Student: What stands out at this site on the cyanobacterial clan AA aspartic protease?

Tutor: A phenylalanine on one of its strands, where the nanobody's CDR1 and CDR2 loops converge. Every structure and effect we discuss comes from computational prediction rather than measurement.

Student: The target sequence is: MYLRKTKSITGQFDEAGRVLLPVTLMASDGFELIVEALVNLEFTGALVLPESLARSIGWRCLGARRVQIGNHVELLHHYIGVMSLGGTTQTVVALGSYRNVAEVGHKLLSGRRLTVDFARQSVIVEEVV

The starting nanobody is: QVQLVESGGGSVQPGESLRLSCQASGRISSVVLMAWYRQAPGKQRELVARINSDGGTSYGDSAWGRFTISRDNTRNTVYLQMTSLNVEDTAVYYCNGLVSSGGKYSEIDEYWGRGTQVTVSS

This is the structural model for those sequences.
């Protein structure tokens, strides 16, 4: 087994015990902000952002598409912008949420190890090399 | 709920300075960003300045070089220091915030203050 080189990100739990990760969003003018996003392992995309947040930071709207949310379909705006997780910068497409919740999904976590330790109350995300 | 309340507006002469304050109240869990916008009669509301949780800032074109946004986290207050005011700065100035409340850090709502009038005239 090779010795792994890891960069780690510390997440946290919310009041209901759900897992949060800090993601950095870059506004169209280079202004950066950190959002605590809920990890949603049921979501196959990269990112969900509140509609007001996506517009406030100037991410470009690509239009609206039908998206399956749980057991129903919603018509949601899609936004493209630049973000980073653990120092890795990338362009992503985010879904606009009318529930004002920020979430991360499979596409953003691909290639990474998420470790949730309920006994130690720790959340760590690492790149696996 | 979160409330944003502006203060510090008033009438001044061209070239003078004003400092606006915006105090946030309520069960605040995190402040993602705070911003100042303004709206002059007959114009669209425009961004003046914004500040993130780390103290990073950006400014709208109208504020460049003359205005400074800052914050005091111990008082949940954001400030806009305005210098070299001119008649074109006459507007209602609004505080805006993207804020999580009630321990729900991933739920980020937008809040607006009621505005404070700034009038610049000789």
């Amino acid at each position: 087994m090779y010795l792994r080189k890891t960069k780690s990100i510390t997440g946290q739990f919310d009041e209901a015990g759900r897992v949060l990760l800090p993601v950095t969003l870059m506004a169209s003018d280079g202004f950066e902000l950190i959002v605590e996003a809920l990890v949603n392992l049921e979501f196959t995309g990269a990112l969900v952002l509140p509609e007001s947040l996506a517009r406030s930071i100037g991410w470009r709207c690509l239009g609206a598409r039908r998206v399956q949310i749980g057991n129903h379909v919603e018509l949601l705006h899609h936004y493209i912008g630049v973000m980073s997780l653990g120092g890795t910068t990338q362009t992503v497409v985010a879904l606009g949420s009318y529930r004002n919740v920020a979430e991360v999904g499979h596409k953003l976590l691909s290639g990474r190890r998420l470790t949730v330790d309920f006994a130690r109350q720790s959340v760590i995300v690492e790149e696996v090399v | 709920q979160v409330q944003l309340v502006e203060s510090g507006g008033g009438s001044v002469q061209p070239g003078e300075s004003l400092r606006l304050s915006c105090q946030a109240s309520g069960r605040i869990s995190s402040v993602v960003l705070m911003a100042w916008y303004r709206q002059a009669p007959g114009k669209q509301r425009e961004l003046v300045a914004r500040i993130n949780s780390d103290g990073g800032t950006s400014y709208g074109d109208s504020a460049w070089g003359r205005f400074t946004i800052s914050r005091d986290n111990t008082r949940n207050t954001v400030y806009l220091q305005m210098t070299s005011l001119n008649v074109e700065d006459t507007a209602v100035y609004y505080c805006n915030g993207l804020v999580s409340s009630g321990g729900k850090y991933s739920e980020i709502d937008e809040y607006w203050g009621r505005g404070t009038q700034v009038t610049v005239s000789s």

Numbering runs sequentially along each chain, with no antibody scheme. Is the binder mutation G103P, in CDR3, affinity-enhancing, affinity-reducing or neutral?

Tutor: Affinity-enhancing, by prediction. Glycine only grazes target D14 and E15, whereas proline rests against E15 and may also stiffen the loop. Binder Y105 gains contact with target Q12, and target L33 now meets binder L33 instead of N52. This variant becomes the incumbent, the design that further mutations build on and are compared with.

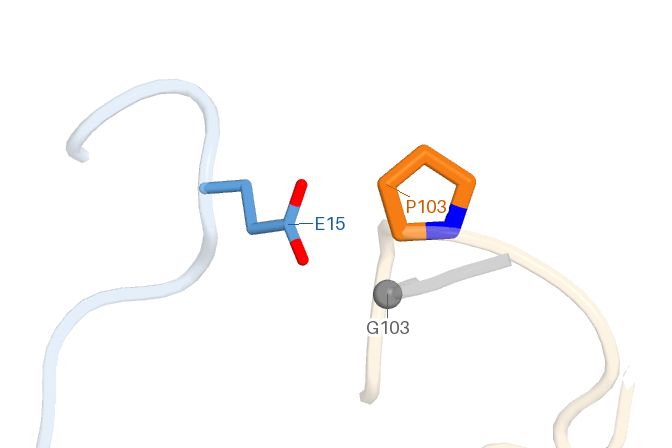
G103P beside target E15, with the old side chain gray, the new one orange and target residues blue. These views use one predicted model apiece and draw its polar contacts as dashes; the text counts only contacts that most of the models share.

Student: Could R50L with N52D, both in CDR2, cost the binder some grip?

Tutor: Yes, the predicted grip loosens greatly. In the incumbent, R50 forms a salt bridge with target D29 and a hydrogen bond to the target's S56 backbone, while N52 bonds to its E32 backbone. Both lie against that phenylalanine, target F31. The variant cannot be placed reliably, so losing this network is only a plausible cause.

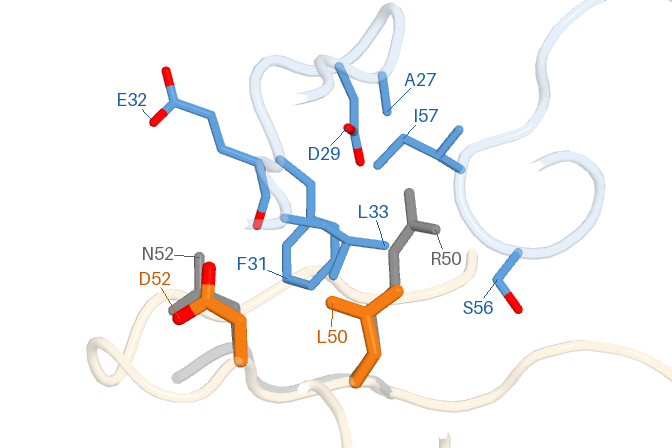
R50L and N52D overlaid on the incumbent's pose, near target D29, F31, E32 and S56.

Student: How would binding shift with N52H and S58N in CDR2?

Tutor: It is predicted to weaken sharply. Binder S58 normally hydrogen-bonds to target D29 and, like N52, touches target F31. Larger side chains may crowd this patch, but there is no dependable pose to confirm it.

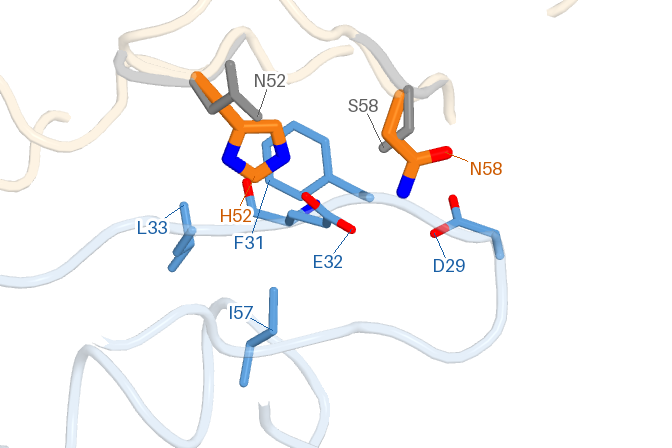
N52H and S58N overlaid on the incumbent's pose, near target D29, F31 and E32.

Student: Would you expect L33H, in CDR1, to destabilise the complex?

Tutor: Yes, the modelled complex is much less stable. Leucine touches target F31 and L33; histidine keeps only F31. Binder L98 also loses target L53, and Y105 loses target Q12 and L20. A polar ring probably suits this greasy patch poorly.

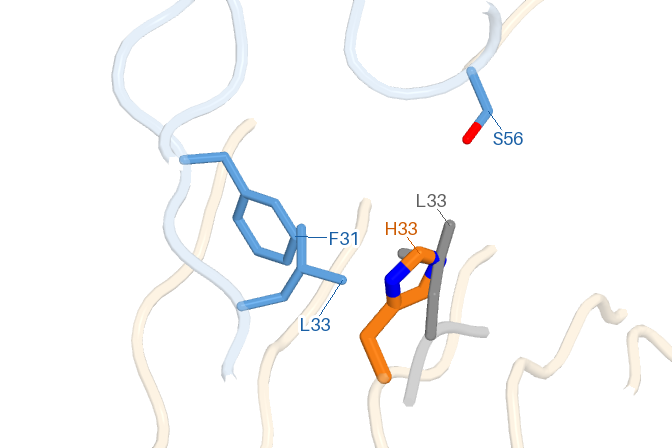
Binder L33H beside target F31, L33 and S56.

Student: How would you classify R50N in CDR2 with K104Q in CDR3?

Tutor: As strongly affinity-reducing in the prediction, with no trustworthy pose. Glutamine removes a positive charge near target R18, which sounds helpful, but asparagine cannot reproduce the binder's R50 salt bridge. I suspect that loss, though the mutations are not separated.

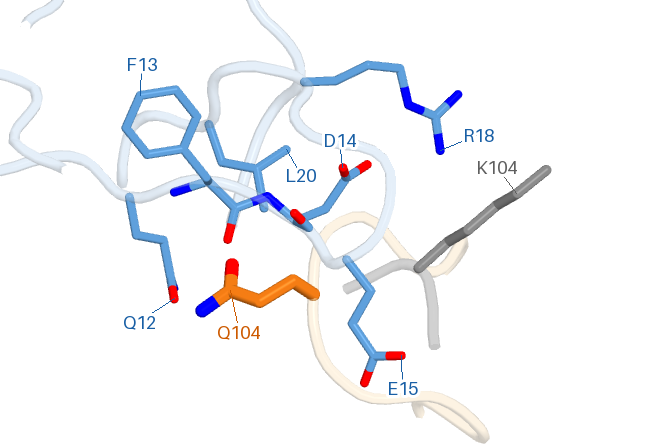
K104Q overlaid on the incumbent's pose, near target D14, E15 and R18.

Student: Could N52Y alone loosen the binder's hold?

Tutor: Yes, the computed hold is far looser. Tyrosine touches target A27, D29 and F31 and hydrogen-bonds to D29, but gives up the E32 backbone bond. The binder shifts, and its L33 and R50 both come off target F31. The bulky ring seems to win contacts at its neighbours' expense.

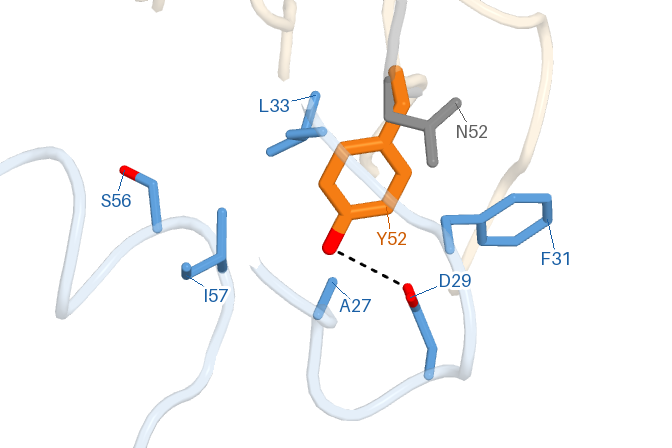
N52Y near target A27, D29 and F31, with the old binder overlaid on the new pose.

Student: What happens to binding with N52D and K104F?

Tutor: It is expected to weaken greatly, and no clear pose emerges. Lysine had leaned on target R18, and asparagine had bonded to the target's E32 backbone. Aspartate lacks the amide's hydrogen-bond donor and brings negative charge to an acidic region, which may be the trouble, though either mutation could contribute.

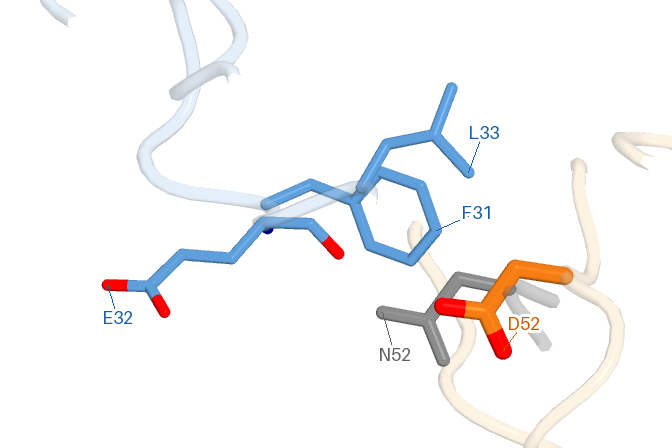
N52D beside target F31, E32 and L33.

Student: Would P103A with E110D, both in CDR3, destabilise the complex?

Tutor: Yes, predicted stability falls. Alanine still meets target E15, but the shorter aspartate loses glutamate's contact with target S52. The backbone bond between binder S106 and target A102 also goes. Reduced reach, a floppier loop or both could be responsible.

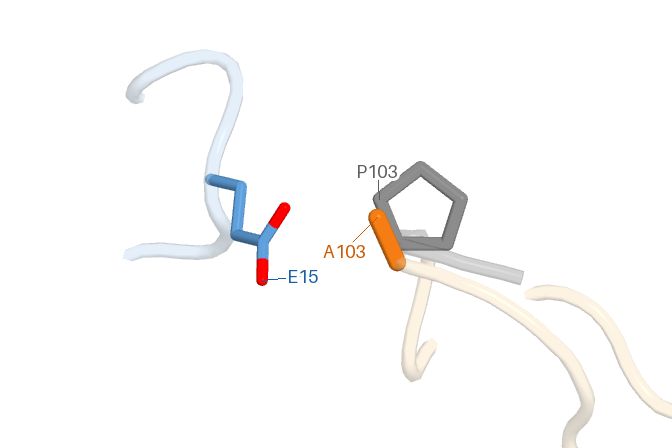
P103A beside target E15.

Student: Is R50K with CDR3's D109Q enhancing, reducing or neutral?

Tutor: Predicted affinity is greatly reduced. Lysine keeps the salt bridge to target D29 and the F31 contact but misses the S56 backbone. Glutamine loses aspartate's hydrogen bond to target N100, and binder L98, I108 and E110 leave the target's helix at S52 and L53. Keeping the charge at position 50 is apparently not enough here, even with a new salt bridge from binder R27 to target E15.

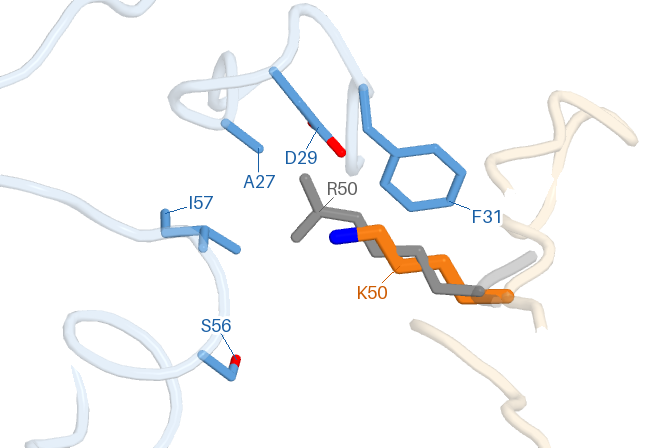
R50K beside target D29, F31 and S56.

Student: Could R50Y with P103R cost some grip?

Tutor: Yes, a great deal in the model, which finds no convincing pose. Tyrosine cannot form a salt bridge with target D29. Arginine might complement target E15, but it sacrifices proline's rigidity, so either change may be at fault.

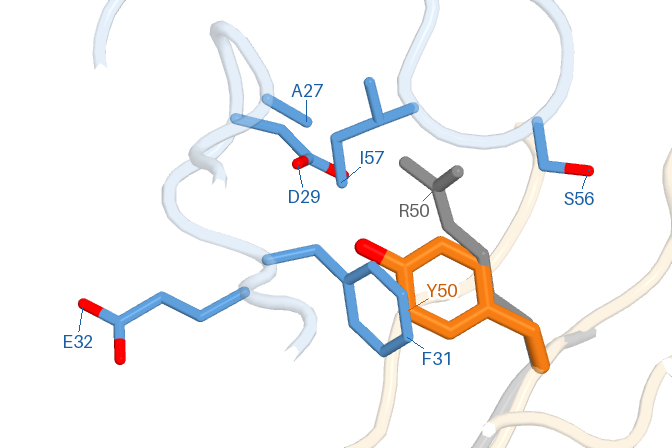
R50Y overlaid on the incumbent's pose, near target D29, F31 and S56.

Student: How would binding respond to Y105W and S106D in CDR3?

Tutor: It is predicted to become much weaker. Tryptophan retains tyrosine's contacts with target Q12 and L20 and adds E36. Aspartate gains a salt bridge with target R18, but sits near the negative D14 and loses serine's backbone bond to target A102. That trade may be unfavourable, though tryptophan's bulk could also matter.

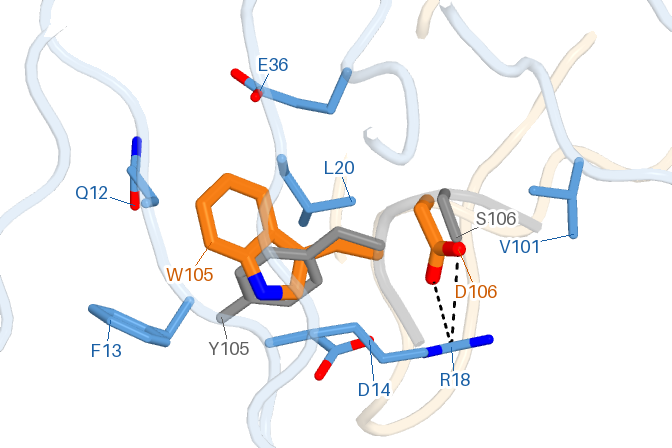
Y105W and S106D among target Q12, D14, R18, L20 and E36.

Student: Would you expect binder L33I with Y105P to destabilise the complex?

Tutor: No, the modelled complex is stabilised, and this variant becomes the incumbent. Isoleucine preserves the hydrophobic contacts with target F31 and L33. Proline keeps target L20 and exchanges Q12 for E36, while binder I108 loses target L53. The contacts do not clearly explain the gain; proline may help preshape CDR3, but neither mutation is tested alone.

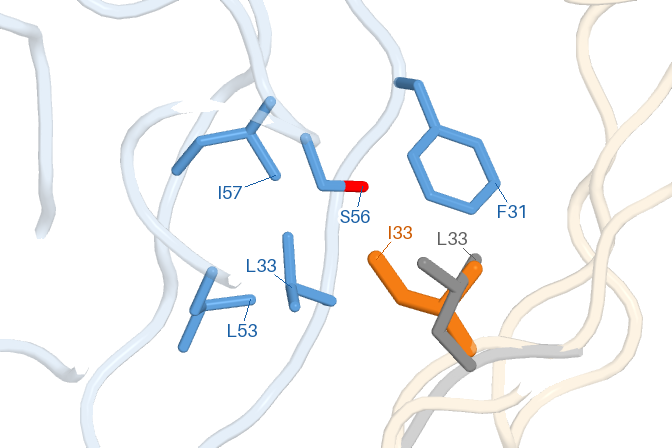
Binder L33I beside target F31, L33 and L53.

Student: How do you classify S106G with D109S?

Tutor: As affinity-reducing, by prediction. Serine at 109 still hydrogen-bonds to target N100. Glycine at 106, however, merely skims the surface, losing the packing against target A37 and L38 and the backbone bond to A102. Its flexibility may loosen that pairing, although the charge lost at 109 could count too.

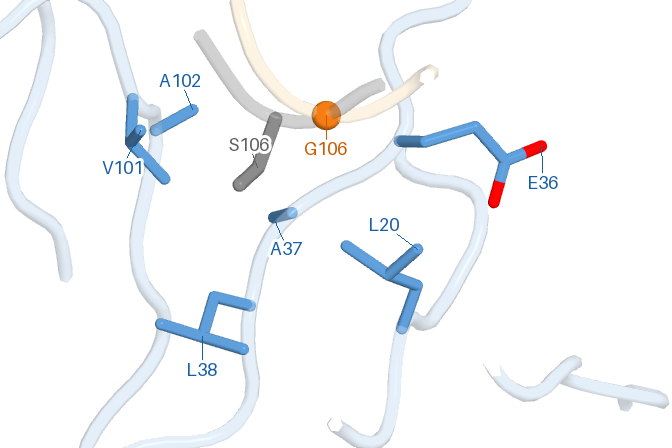
S106G near target A37, L38 and A102.

Student: Could G102D, in CDR3, weaken the grip?

Tutor: Yes, the predicted grip loosens. Neither residue touches the target consistently, so the effect looks indirect: binder K104 loses target R18, and P105 loses target E36. Glycine may allow a loop shape that aspartate resists.

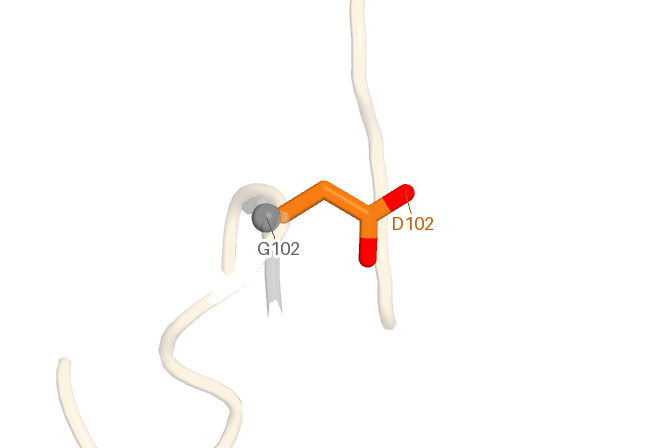
G102D, with no target residue close enough to be drawn.

Student: How would binding shift with V32I in CDR1 and L98R in CDR3?

Tutor: It is expected to weaken severely, leaving the pose uncertain. Valine had rested on target L33, and leucine on target L53. Putting a charge against that hydrophobic surface seems the likelier problem, but isoleucine's extra bulk cannot be excluded.

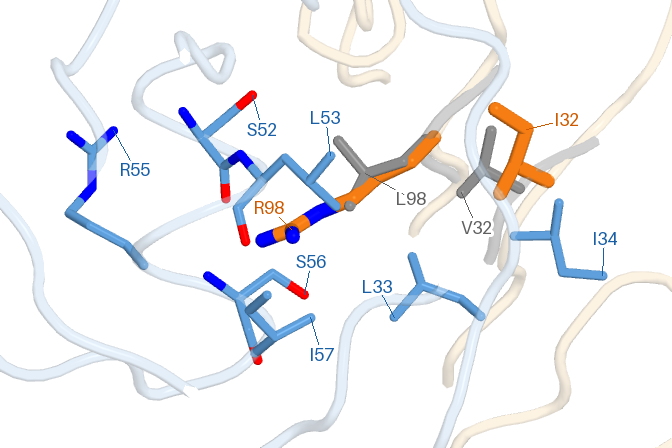
V32I and L98R overlaid on the incumbent's pose, near target L33, S52 and L53.

Student: Would K104F with S106N make the complex less stable?

Tutor: No, predicted stability rises, making this the incumbent. Phenylalanine lies against target D14, A16 and R18 without lysine's like charge beside R18. Asparagine keeps serine's contacts, adds packing on target L20 and A102, and gains hydrogen bonds to R18 and the A102 backbone. Both may help. Since phenylalanine is accommodated here, N52D looks the likelier culprit in its earlier pairing with K104F.

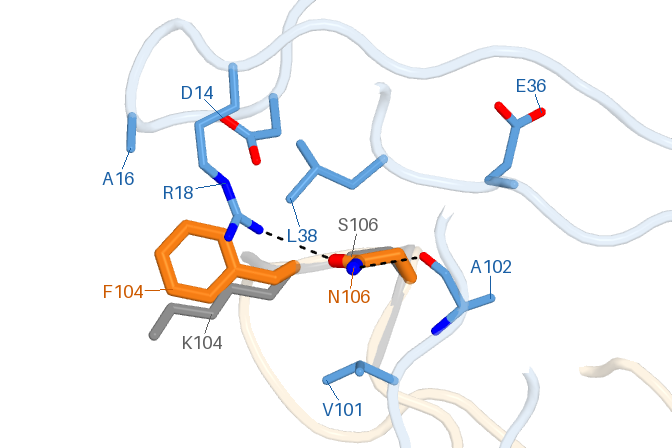
K104F and S106N among target D14, A16, R18 and A102.

Student: Is R50Q with E110N affinity-enhancing, affinity-reducing or neutral?

Tutor: Strongly affinity-reducing in the prediction, with no reliable placement. Glutamine lacks the charge that paired with target D29, and asparagine may fall short of target S52, which glutamate reached. Their shares of the loss are unknown.

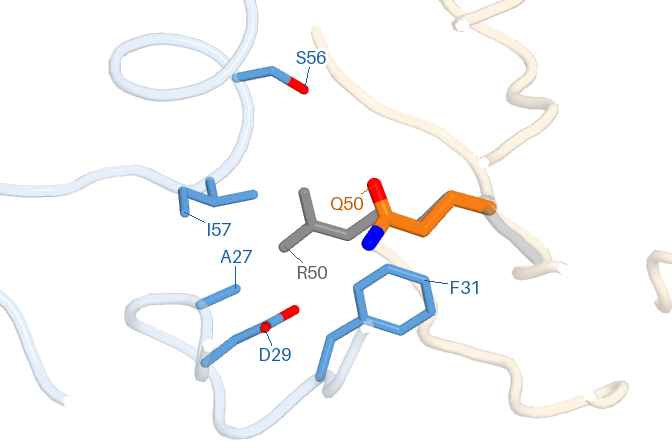
R50Q overlaid on the incumbent's pose, near target D29, F31 and S56.

Student: Which design comes out best overall?

Tutor: The one carrying L33I, G103P, K104F, Y105P and S106N. It is predicted to bind far better than the start, with a confidently modelled interface.

Its sequence is: QVQLVESGGGSVQPGESLRLSCQASGRISSVVIMAWYRQAPGKQRELVARINSDGGTSYGDSAWGRFTISRDNTRNTVYLQMTSLNVEDTAVYYCNGLVSSGPFPNEIDEYWGRGTQVTVSS

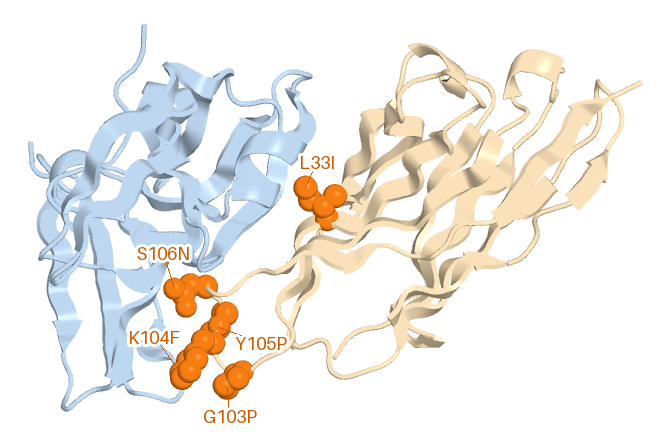
The final complex, with the target pale blue, the binder pale orange and side chains that differ from the start as orange spheres.

Student: So what does this target want from a binder?

Tutor: Around target D29, F31 and E32, the predictions favour keeping binder R50, N52 and S58, which supply a long positive side chain, a compact amide and a small hydroxyl. Every variant replacing R50 or N52 fares far worse, though only N52Y is tested alone. Next door, they favour aliphatic binder residues at 32, 33 and 98 against target F31, L33 and L53.

In CDR3, they favour glycine at 102, prolines at 103 and 105, an uncharged aromatic at 104 and a neutral amide at 106. They also favour preserving the backbone bonds from binder 106 and 108 to target A102 and N100, along with binder D109's bond to N100 and E110's reach to target S52. They argue against bulk or negative charge at binder 52, polar or charged groups on the hydrophobic patch, and new contacts that come at the cost of backbone hydrogen bonds.